# An antibody Fv on a helical face of an Apibacter muscae HD domain protein

The surface covered by this Fv was mostly helical, taking in the N-terminal end of the HD domain-containing protein from Apibacter muscae and a later helix-loop-helix stretch. All structures were modelled, and every gain or loss of binding was judged by computation rather than measured.

Target: MNYYQLVQDARQFSILAHKEQKYGAYPYDIHLGHVVEVLIRNAVGFYSEEDYTLLAVAWLHDILEDTNTSKEQLNIRFNINIAEIVYALTDGKGNTRKEKKEEVYKKIIYNQEAIIVKLADRIANVEFSLIHGNIEKIKKYYTEQKDLENYIKPNISTNLGKILFEYLEKIFTNNIYLIK

Starting Fv: VH: QVQLQQSDAELVKPGASVKISCKASGYTFSYYTIHWAKQKPEQGLEWIGYIDSQNGSSKYNEKFKGKATLTADKSSSTAYMQLNSLTSEDSAVYFCKRGALDHWGQGTTLTVSS VL: DIQMTQSPASLSVSVGETVTITCRASENILNDLAWYQQKQGKSPQLLVYAASNLADGVPSRFSGSGSGTQYSLKINSLQSEDFGSYYCQHLFLVPLTFGGGTRLEIK

Predicted structure:
Amino acid sequence: MNYYQLVQDARQFSILAHKEQKYGAYPYDIHLGHVVEVLIRNAVGFYSEEDYTLLAVAWLHDILEDTNTSKEQLNIRFNINIAEIVYALTDGKGNTRKEKKEEVYKKIIYNQEAIIVKLADRIANVEFSLIHGNIEKIKKYYTEQKDLENYIKPNISTNLGKILFEYLEKIFTNNIYLIK
Amino acid sequence: QVQLQQSDAELVKPGASVKISCKASGYTFSYYTIHWAKQKPEQGLEWIGYIDSQNGSSKYNEKFKGKATLTADKSSSTAYMQLNSLTSEDSAVYFCKRGALDHWGQGTTLTVSS
Amino acid sequence: DIQMTQSPASLSVSVGETVTITCRASENILNDLAWYQQKQGKSPQLLVYAASNLADGVPSRFSGSGSGTQYSLKINSLQSEDFGSYYCQHLFLVPLTFGGGTRLEIK
């Protein structure tokens, strides 16, 4: 299978696993496809194992959180590296909200591909909220931007990660009037 | 180019053990599981199990627990299957494969003869 | 364990005919099914993944379909190079069991 077919396999698997889940009024795959589109418009293609990994993880990134799919199923169906990155992006365990957040970010910062997909996911969520005028969500993401600044920004070592983070900063700067 | 090169055919006596190798190239070995399958002459395929090439853990079809032992060596990008206490029922072609879908080795014929 | 029931076990057909091979899973496998072709003396080769997607380089005369517990492989306008054995395998939960196989012979 070529890399394009491998990404389409991850897409189809994710759509089936998410079943009738919604993202606002839309099928959930609209969100997953938006995350993929953020990566593609930033020059991620279908030419390397790295490209495949980013795009497949983008399709799969919520599958452990939101479906009955296990990490073992991802290991077998796709590969170990993809399964580990999706696991890193999945909410952590802990006794308090602060502990859960810190555990998740610790997993993410050890993997540049997890960082990239986390940023693309946040960009997709913010862009969707802007398009649909969801001011409460925009305010929520603005508050959460401090977490990305504290945990993610110091650990970005890829050019793509830097571009995506700067774009997030720019989105909030350009739309500050909606937040106040 | 992904390639799985298996060791040569084996002729062994009942009660012996054999270790079949599967050398991987053309991809990052620790990124994929290696699966094993058995095919007796004029019969179908049976899934034996897989080895996690990153951490060395394995899963087996219950039918093959105690018969097969799966291992992997990251430094040589090679997976191994050891078959113990061989009988004529173990005579088959054994395949390795990368992950669950495609990229099969060429097969290793095992003949157990008294 | 999920059992895969494949039929027919063998089939004798002429070049140009249309062939359908079926697999039934003992439980829902959520389209996580592969089809393989095996020529005599060779390793199996992937034809179809995720029930309906053709692997790279597979001729368009092959098609997969089905969902839930019922799956099919169809070969339109059979060619002489299509003879051999065909297997389904689910990839849903370990053990990843195969169907019993279908031997396709030229009449």

Numbering runs sequentially along each chain, not by an antibody scheme. Initially, the heavy chain lay over target E72, I76 and N79 to N81, while the light chain reached target Q73, R77 and the N-terminal helix. Each variant was built on the incumbent, the best design up to that point.

## The heavy loops around target I80

Upon heavy D52->Y, the complex was predicted to form less readily. The CDR2 aspartate had rested against target I80, and the tyrosine variant had no reliable placement. A ring may have been too bulky here.

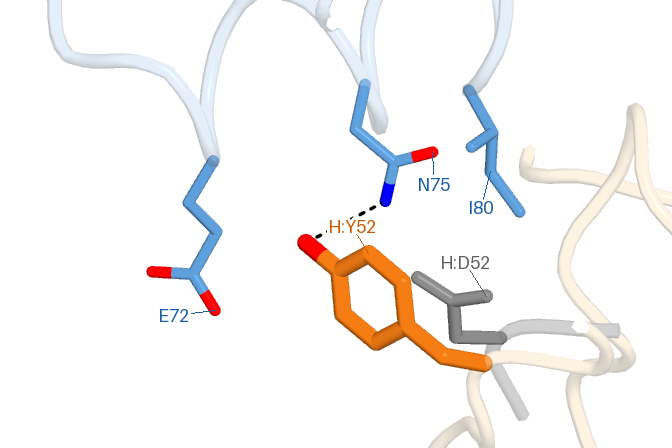
Heavy D52->Y near target E72, N75 and I80, with the old side chain gray, the new one orange and target residues blue. Each close-up shows one of several predicted models, with close polar atoms joined by dashes; only those that persist from model to model count as bonds in the text.

Predicted engagement waned with heavy Y32->H + heavy A100->I + heavy L101->Q + light D32->V. Heavy Y32 had hydrogen-bonded to target N79, heavy A100 had met target I76, and light D32 had formed a salt bridge with target R77. Valine cannot make that bridge, but with no dependable model, no single replacement could be blamed.

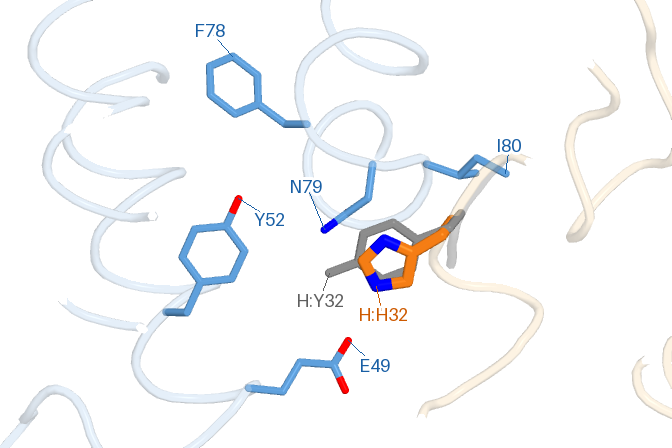
Heavy Y32->H, overlaid on the earlier pose, with target E49, Y52, F78, N79 and I80.

Taken on its own, heavy Y31->R appeared to disfavor modelled binding. This CDR1 tyrosine had lain against target E49 and N81, its backbone bonded to that of target I80. Arginine gave no convincing pose despite the nearby glutamate, suggesting that the ring mattered more than a possible charge pair.

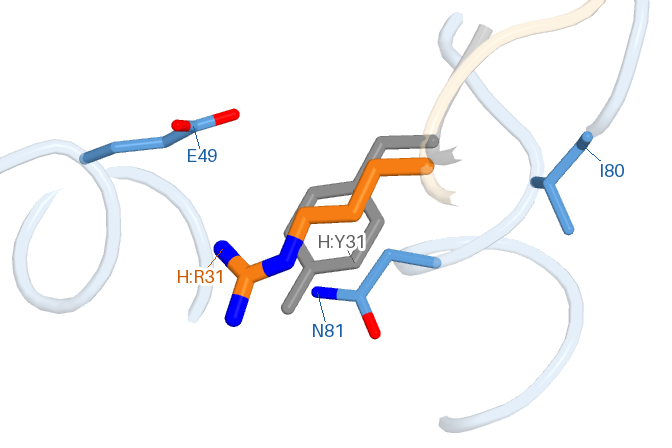
Heavy Y31->R beside target E49, I80 and N81.

## The CDR3 loops along target Q73 to R77

Introducing heavy G99->K raised predicted binding, making this the incumbent. Glycine had only grazed target I76, whereas lysine packed against both I76 and R77, its long hydrocarbon stem probably filling unused space. Heavy Y32 gained a hydrogen bond to target E49 and light L30 reached target F13, although heavy A100 left target I76 and light N53 lost its bond to target Q12.

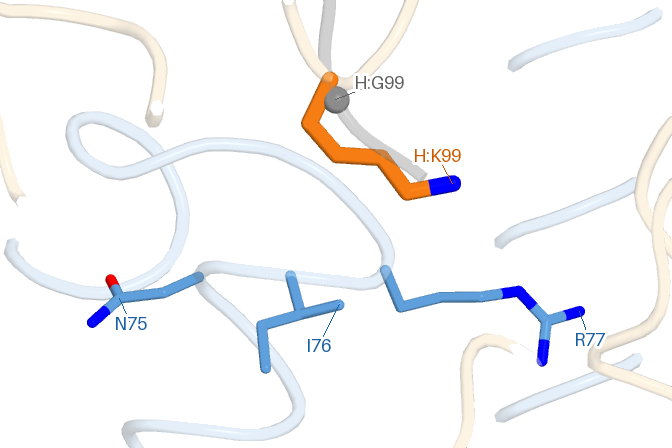
Heavy G99->K with target N75, I76 and R77.

The light L93->K variant was a better predicted binder than the incumbent and succeeded it. Leucine had touched target Q73, but lysine found no lasting partner. Heavy A100 picked up target F78, while several light-chain contacts near the target's N-terminus disappeared. These contacts did not explain the gain.

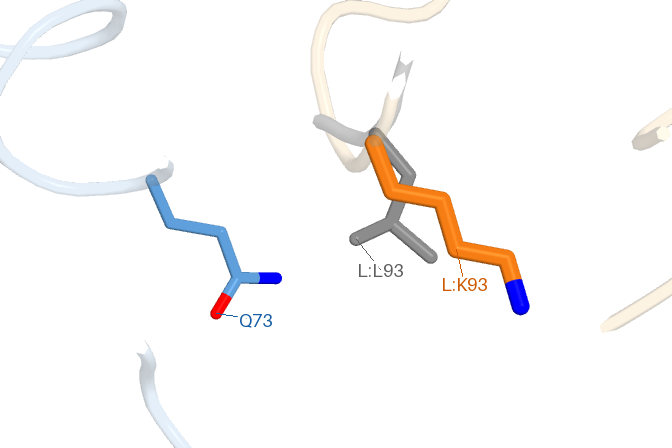
Light L93->K near target Q73.

## Heavy Y32 and the light-chain flank

Heavy Y32->N + light Y49->L + light N53->Y + light D56->T sharply weakened computed binding. Heavy Y32 had leaned on target N79, the framework residue light Y49 had covered target M1 and Q5, and light N53 had bonded to target Q12. The variant could not be placed confidently, perhaps because two contacting rings went at once.

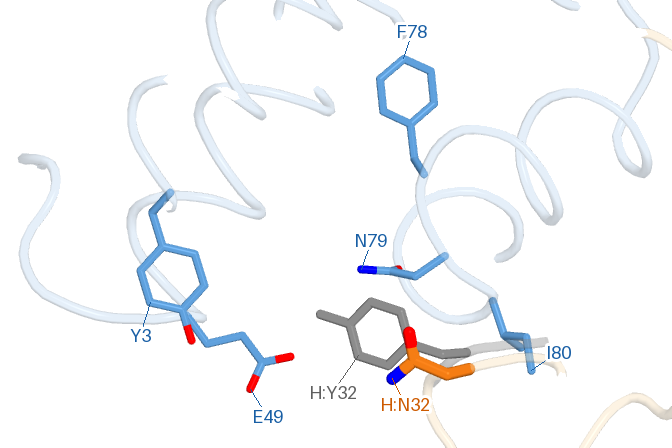
Heavy Y32->N among target Y3, E49, F78, N79 and I80.

With heavy Y32->G + light A55->L + light F92->R + light V94->L, the modelled complex formed far less readily. Glycine left no side chain to meet target N79, and the other replacements altered light CDR2 and CDR3, where light F92 had made a backbone bond to target Q73. No trustworthy pose emerged, and the effects could not be separated.

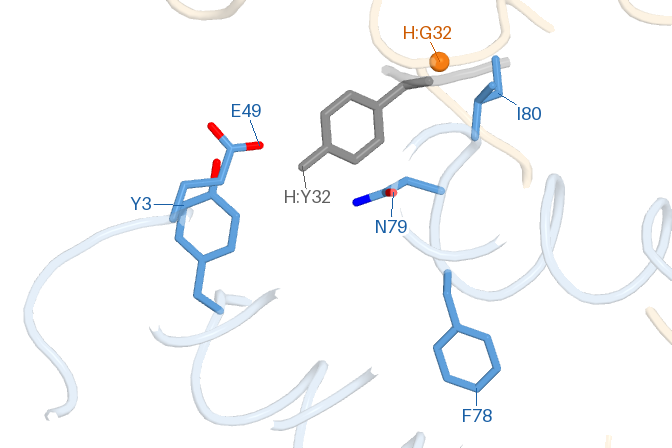
Heavy Y32->G, superimposed on the earlier pose, with target Y3, E49, F78, N79 and I80.

Expected engagement by the light V94->Y variant fell steeply. Valine had just brushed target E72 and I76. Tyrosine packed on both, but heavy H35 and Y50 lost their hold on I76. The ring seemingly displaced existing packing instead of adding to it.

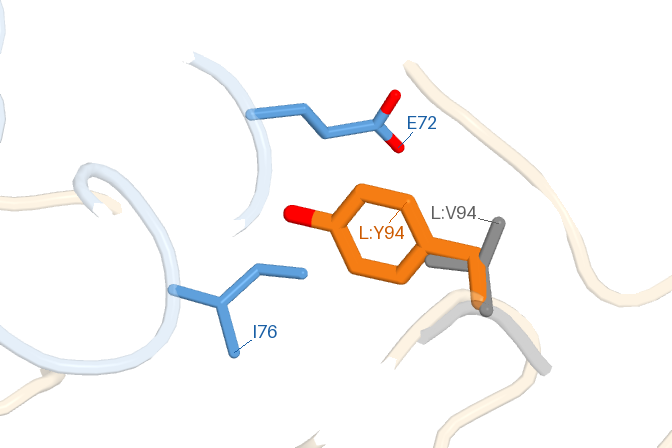
Light V94->Y against target E72 and I76.

## Heavy CDR2 and its neighbors near target N75

By itself, heavy D52->Q appeared to disfavor binding strongly in the prediction. In the incumbent, aspartate only skimmed target N75 and I80. The longer glutamine pressed against I80, so closer contact alone was apparently not enough.

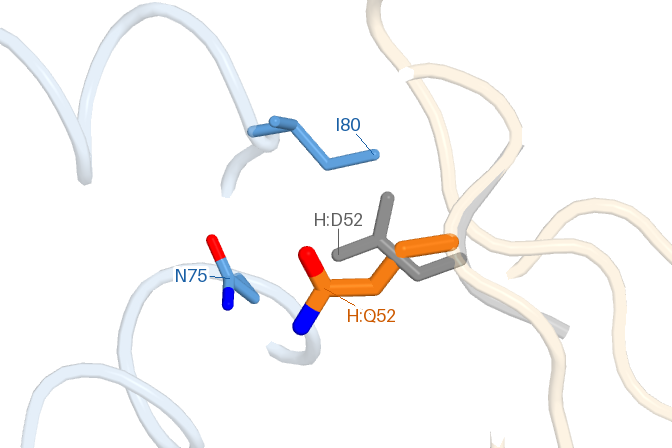
Heavy D52->Q with target N75 and I80.

Introducing heavy S30->T + heavy T33->E + heavy Q54->K + light V94->Y lowered predicted binding. The heavy replacements kept their predecessors' contacts with target I80, marginal at position 30 and closer at 33 and 54. Light Y94 again met target E72 and I76 as heavy H35 and Y50 lost I76, and Y50 also lost its bond to E72. That echo of the single replacement made the tyrosine a likely culprit.

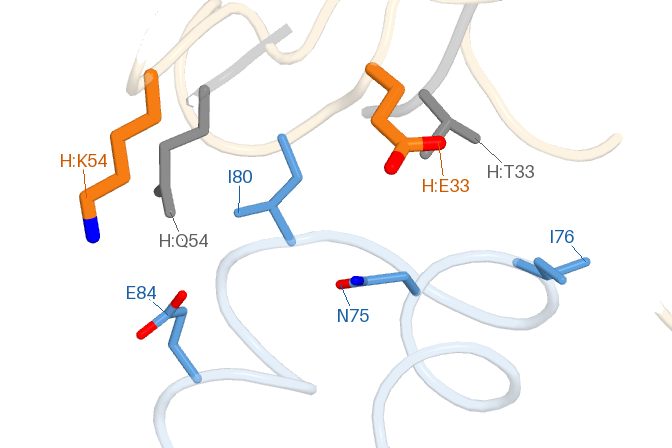
Heavy T33->E + heavy Q54->K near target N75, I76, I80 and E84.

The heavy D52->E variant was a worse predicted binder than the incumbent. Glutamate reached far enough to hydrogen-bond with target N75 and pack on I80. Like glutamine, it carries an extra methylene, which may have cost more than those contacts returned.

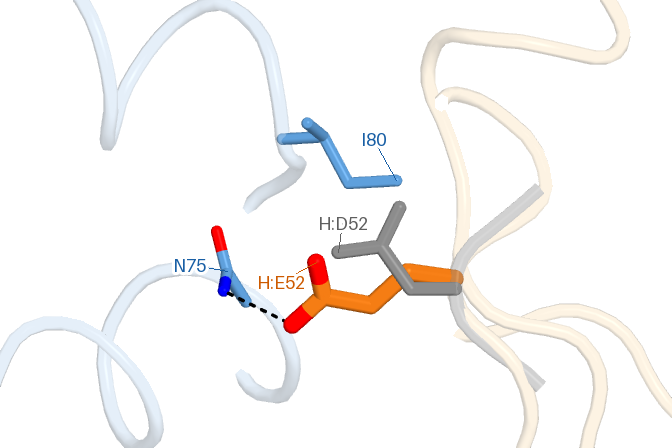
Heavy D52->E alongside target N75 and I80.

Heavy D52->N improved computed binding and was carried forward. Asparagine turned a glancing touch on target I80 into packing. It keeps aspartate's length without the charge, which plausibly suited a hydrophobic neighbor. Since tyrosine, glutamine and glutamate had all lost, short length seemed the first requirement.

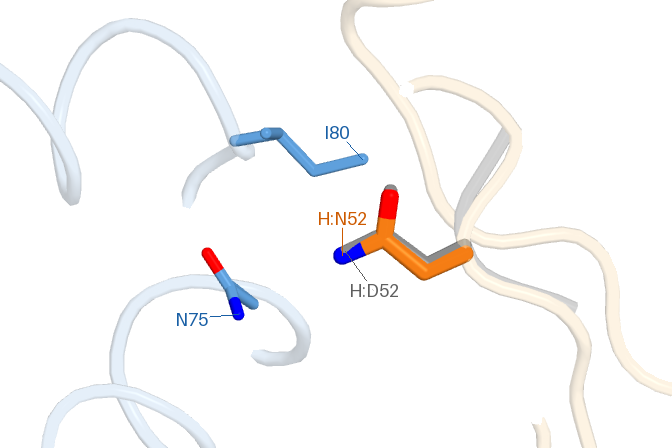
Heavy D52->N next to target N75 and I80.

## Target R77 and the surrounding rim

Upon heavy S53->E + light D32->Q + light F92->T + light L96->R, the complex was expected to form much less readily. Glutamine could not preserve light D32's salt bridge to target R77, and arginine put a charge where light L96 had packed on target I76. Either could have hurt, but the model was too uncertain to tell.

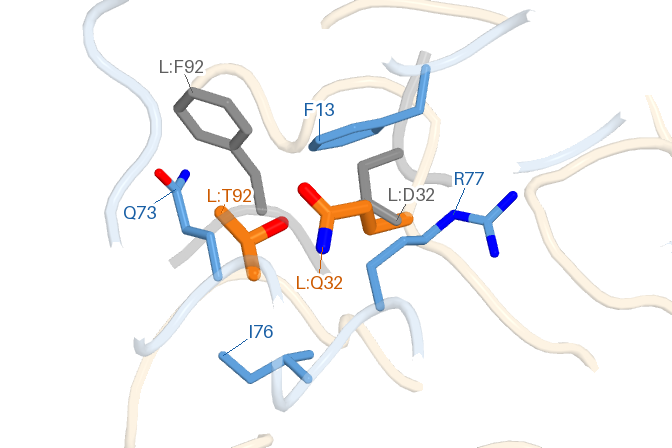
Light D32->Q + light F92->T with target F13, Q73, I76 and R77.

Predicted engagement intensified with heavy S30->T + heavy T33->E + heavy A100->G + light D32->E, which became the incumbent. Light E32 kept the salt bridge to target R77, heavy E33 kept the packing on target N75 and I80, and heavy G100 largely withdrew from target F78. Heavy Y31 gained a backbone bond to target N81 and heavy Y32 bonded to target E49, while some packing elsewhere was lost, including heavy H35 on target I76. The credit belonged to the set as a whole.

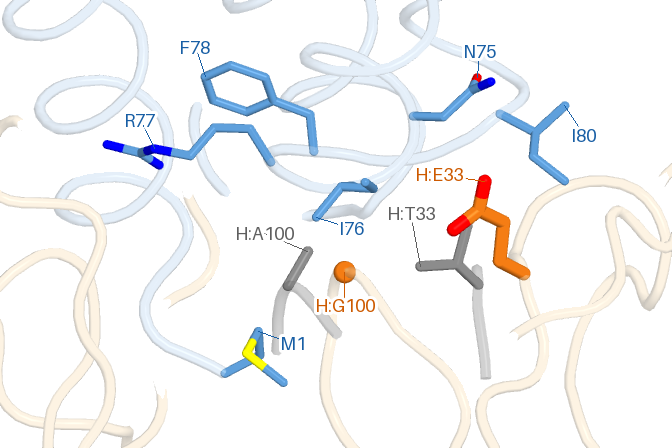
Heavy T33->E + heavy A100->G with target M1, N75, I76, R77, F78 and I80.

Taken together, heavy Y31->L + heavy S53->D + light Y49->F + light L91->A appeared to disfavor modelled binding severely. Phenylalanine lacks the hydroxyl that probably let light Y49 bond to target Q5, and leucine replaced the heavy Y31 ring lying on target N81. The other two positions had made little contact. Without a credible pose, the cause stayed open.

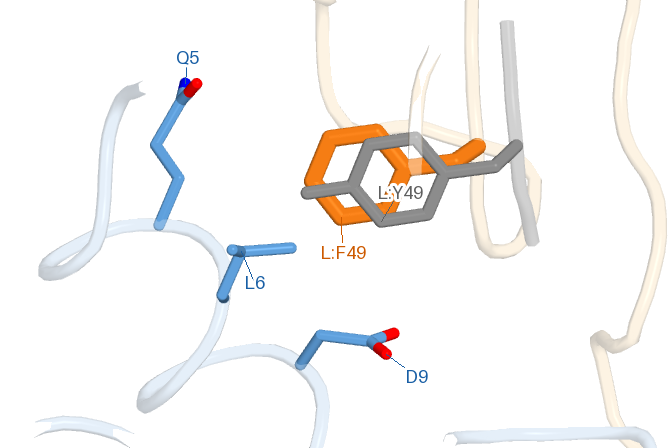
Light Y49->F beside target Q5, L6 and D9.

Introducing heavy Y31->N + heavy Y50->V + heavy Q54->M + heavy L101->F greatly lowered predicted binding. The original residues had met target N81, E72, I80 and L6, respectively, and valine could not reproduce heavy Y50's hydrogen bond. No placement was reliable enough to apportion the loss.

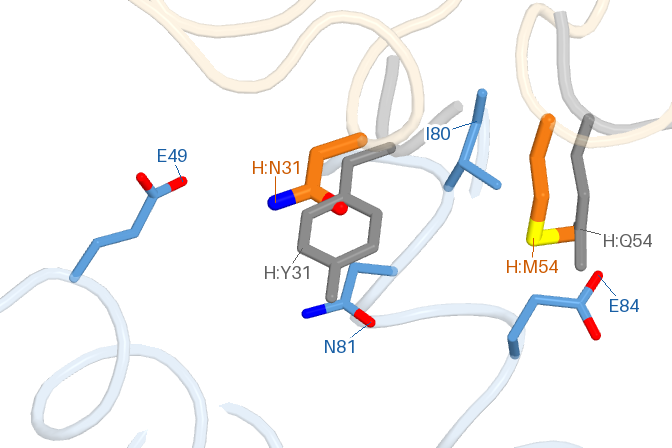
Heavy Y31->N + heavy Q54->M near target E49, I80, N81 and E84.

## What this target wants

The best design carried heavy S30->T + heavy T33->E + heavy D52->N + heavy G99->K + heavy A100->G + light D32->E + light L93->K. It was predicted to bind far better than the starting Fv, with a confidently modelled interface.

Final Fv: VH: QVQLQQSDAELVKPGASVKISCKASGYTFTYYEIHWAKQKPEQGLEWIGYINSQNGSSKYNEKFKGKATLTADKSSSTAYMQLNSLTSEDSAVYFCKRKGLDHWGQGTTLTVSS VL: DIQMTQSPASLSVSVGETVTITCRASENILNELAWYQQKQGKSPQLLVYAASNLADGVPSRFSGSGSGTQYSLKINSLQSEDFGSYYCQHLFKVPLTFGGGTRLEIK

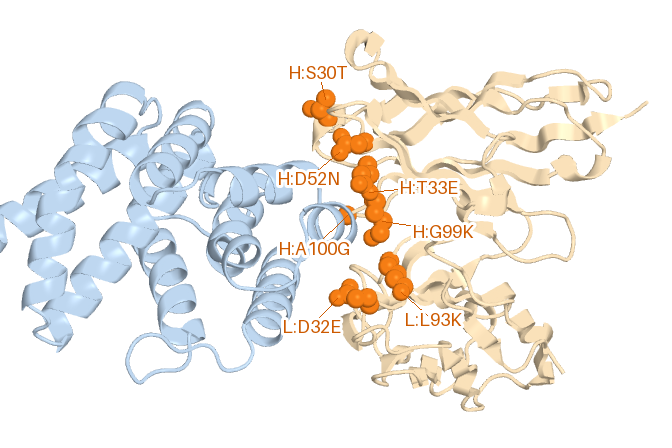
The final complex, with the target pale blue, the binder pale orange and side chains differing from the start as orange spheres.

The predictions favored packing around two target isoleucines. I80 was surrounded by heavy E33, N52 and Q54, with a short, neutral amide preferred at 52. I76 took a long side chain at heavy 99, where lysine also bonded to the target backbone. Lysine was also favored at light 93, for unclear reasons.

Around that core, the models favored keeping an acid at light 32 for target R77, heavy Y50 and K59 for target E72, heavy Y31 and Y32 for target E49 and N79 to N81, and light Y49 for the N-terminal helix. Of these, only heavy Y31 was replaced alone, so the others are less certain.

The predictions argued against lengthening heavy 52, placing tyrosine at light 94, or giving up the contacting tyrosines. An added contact did not by itself signal better predicted binding.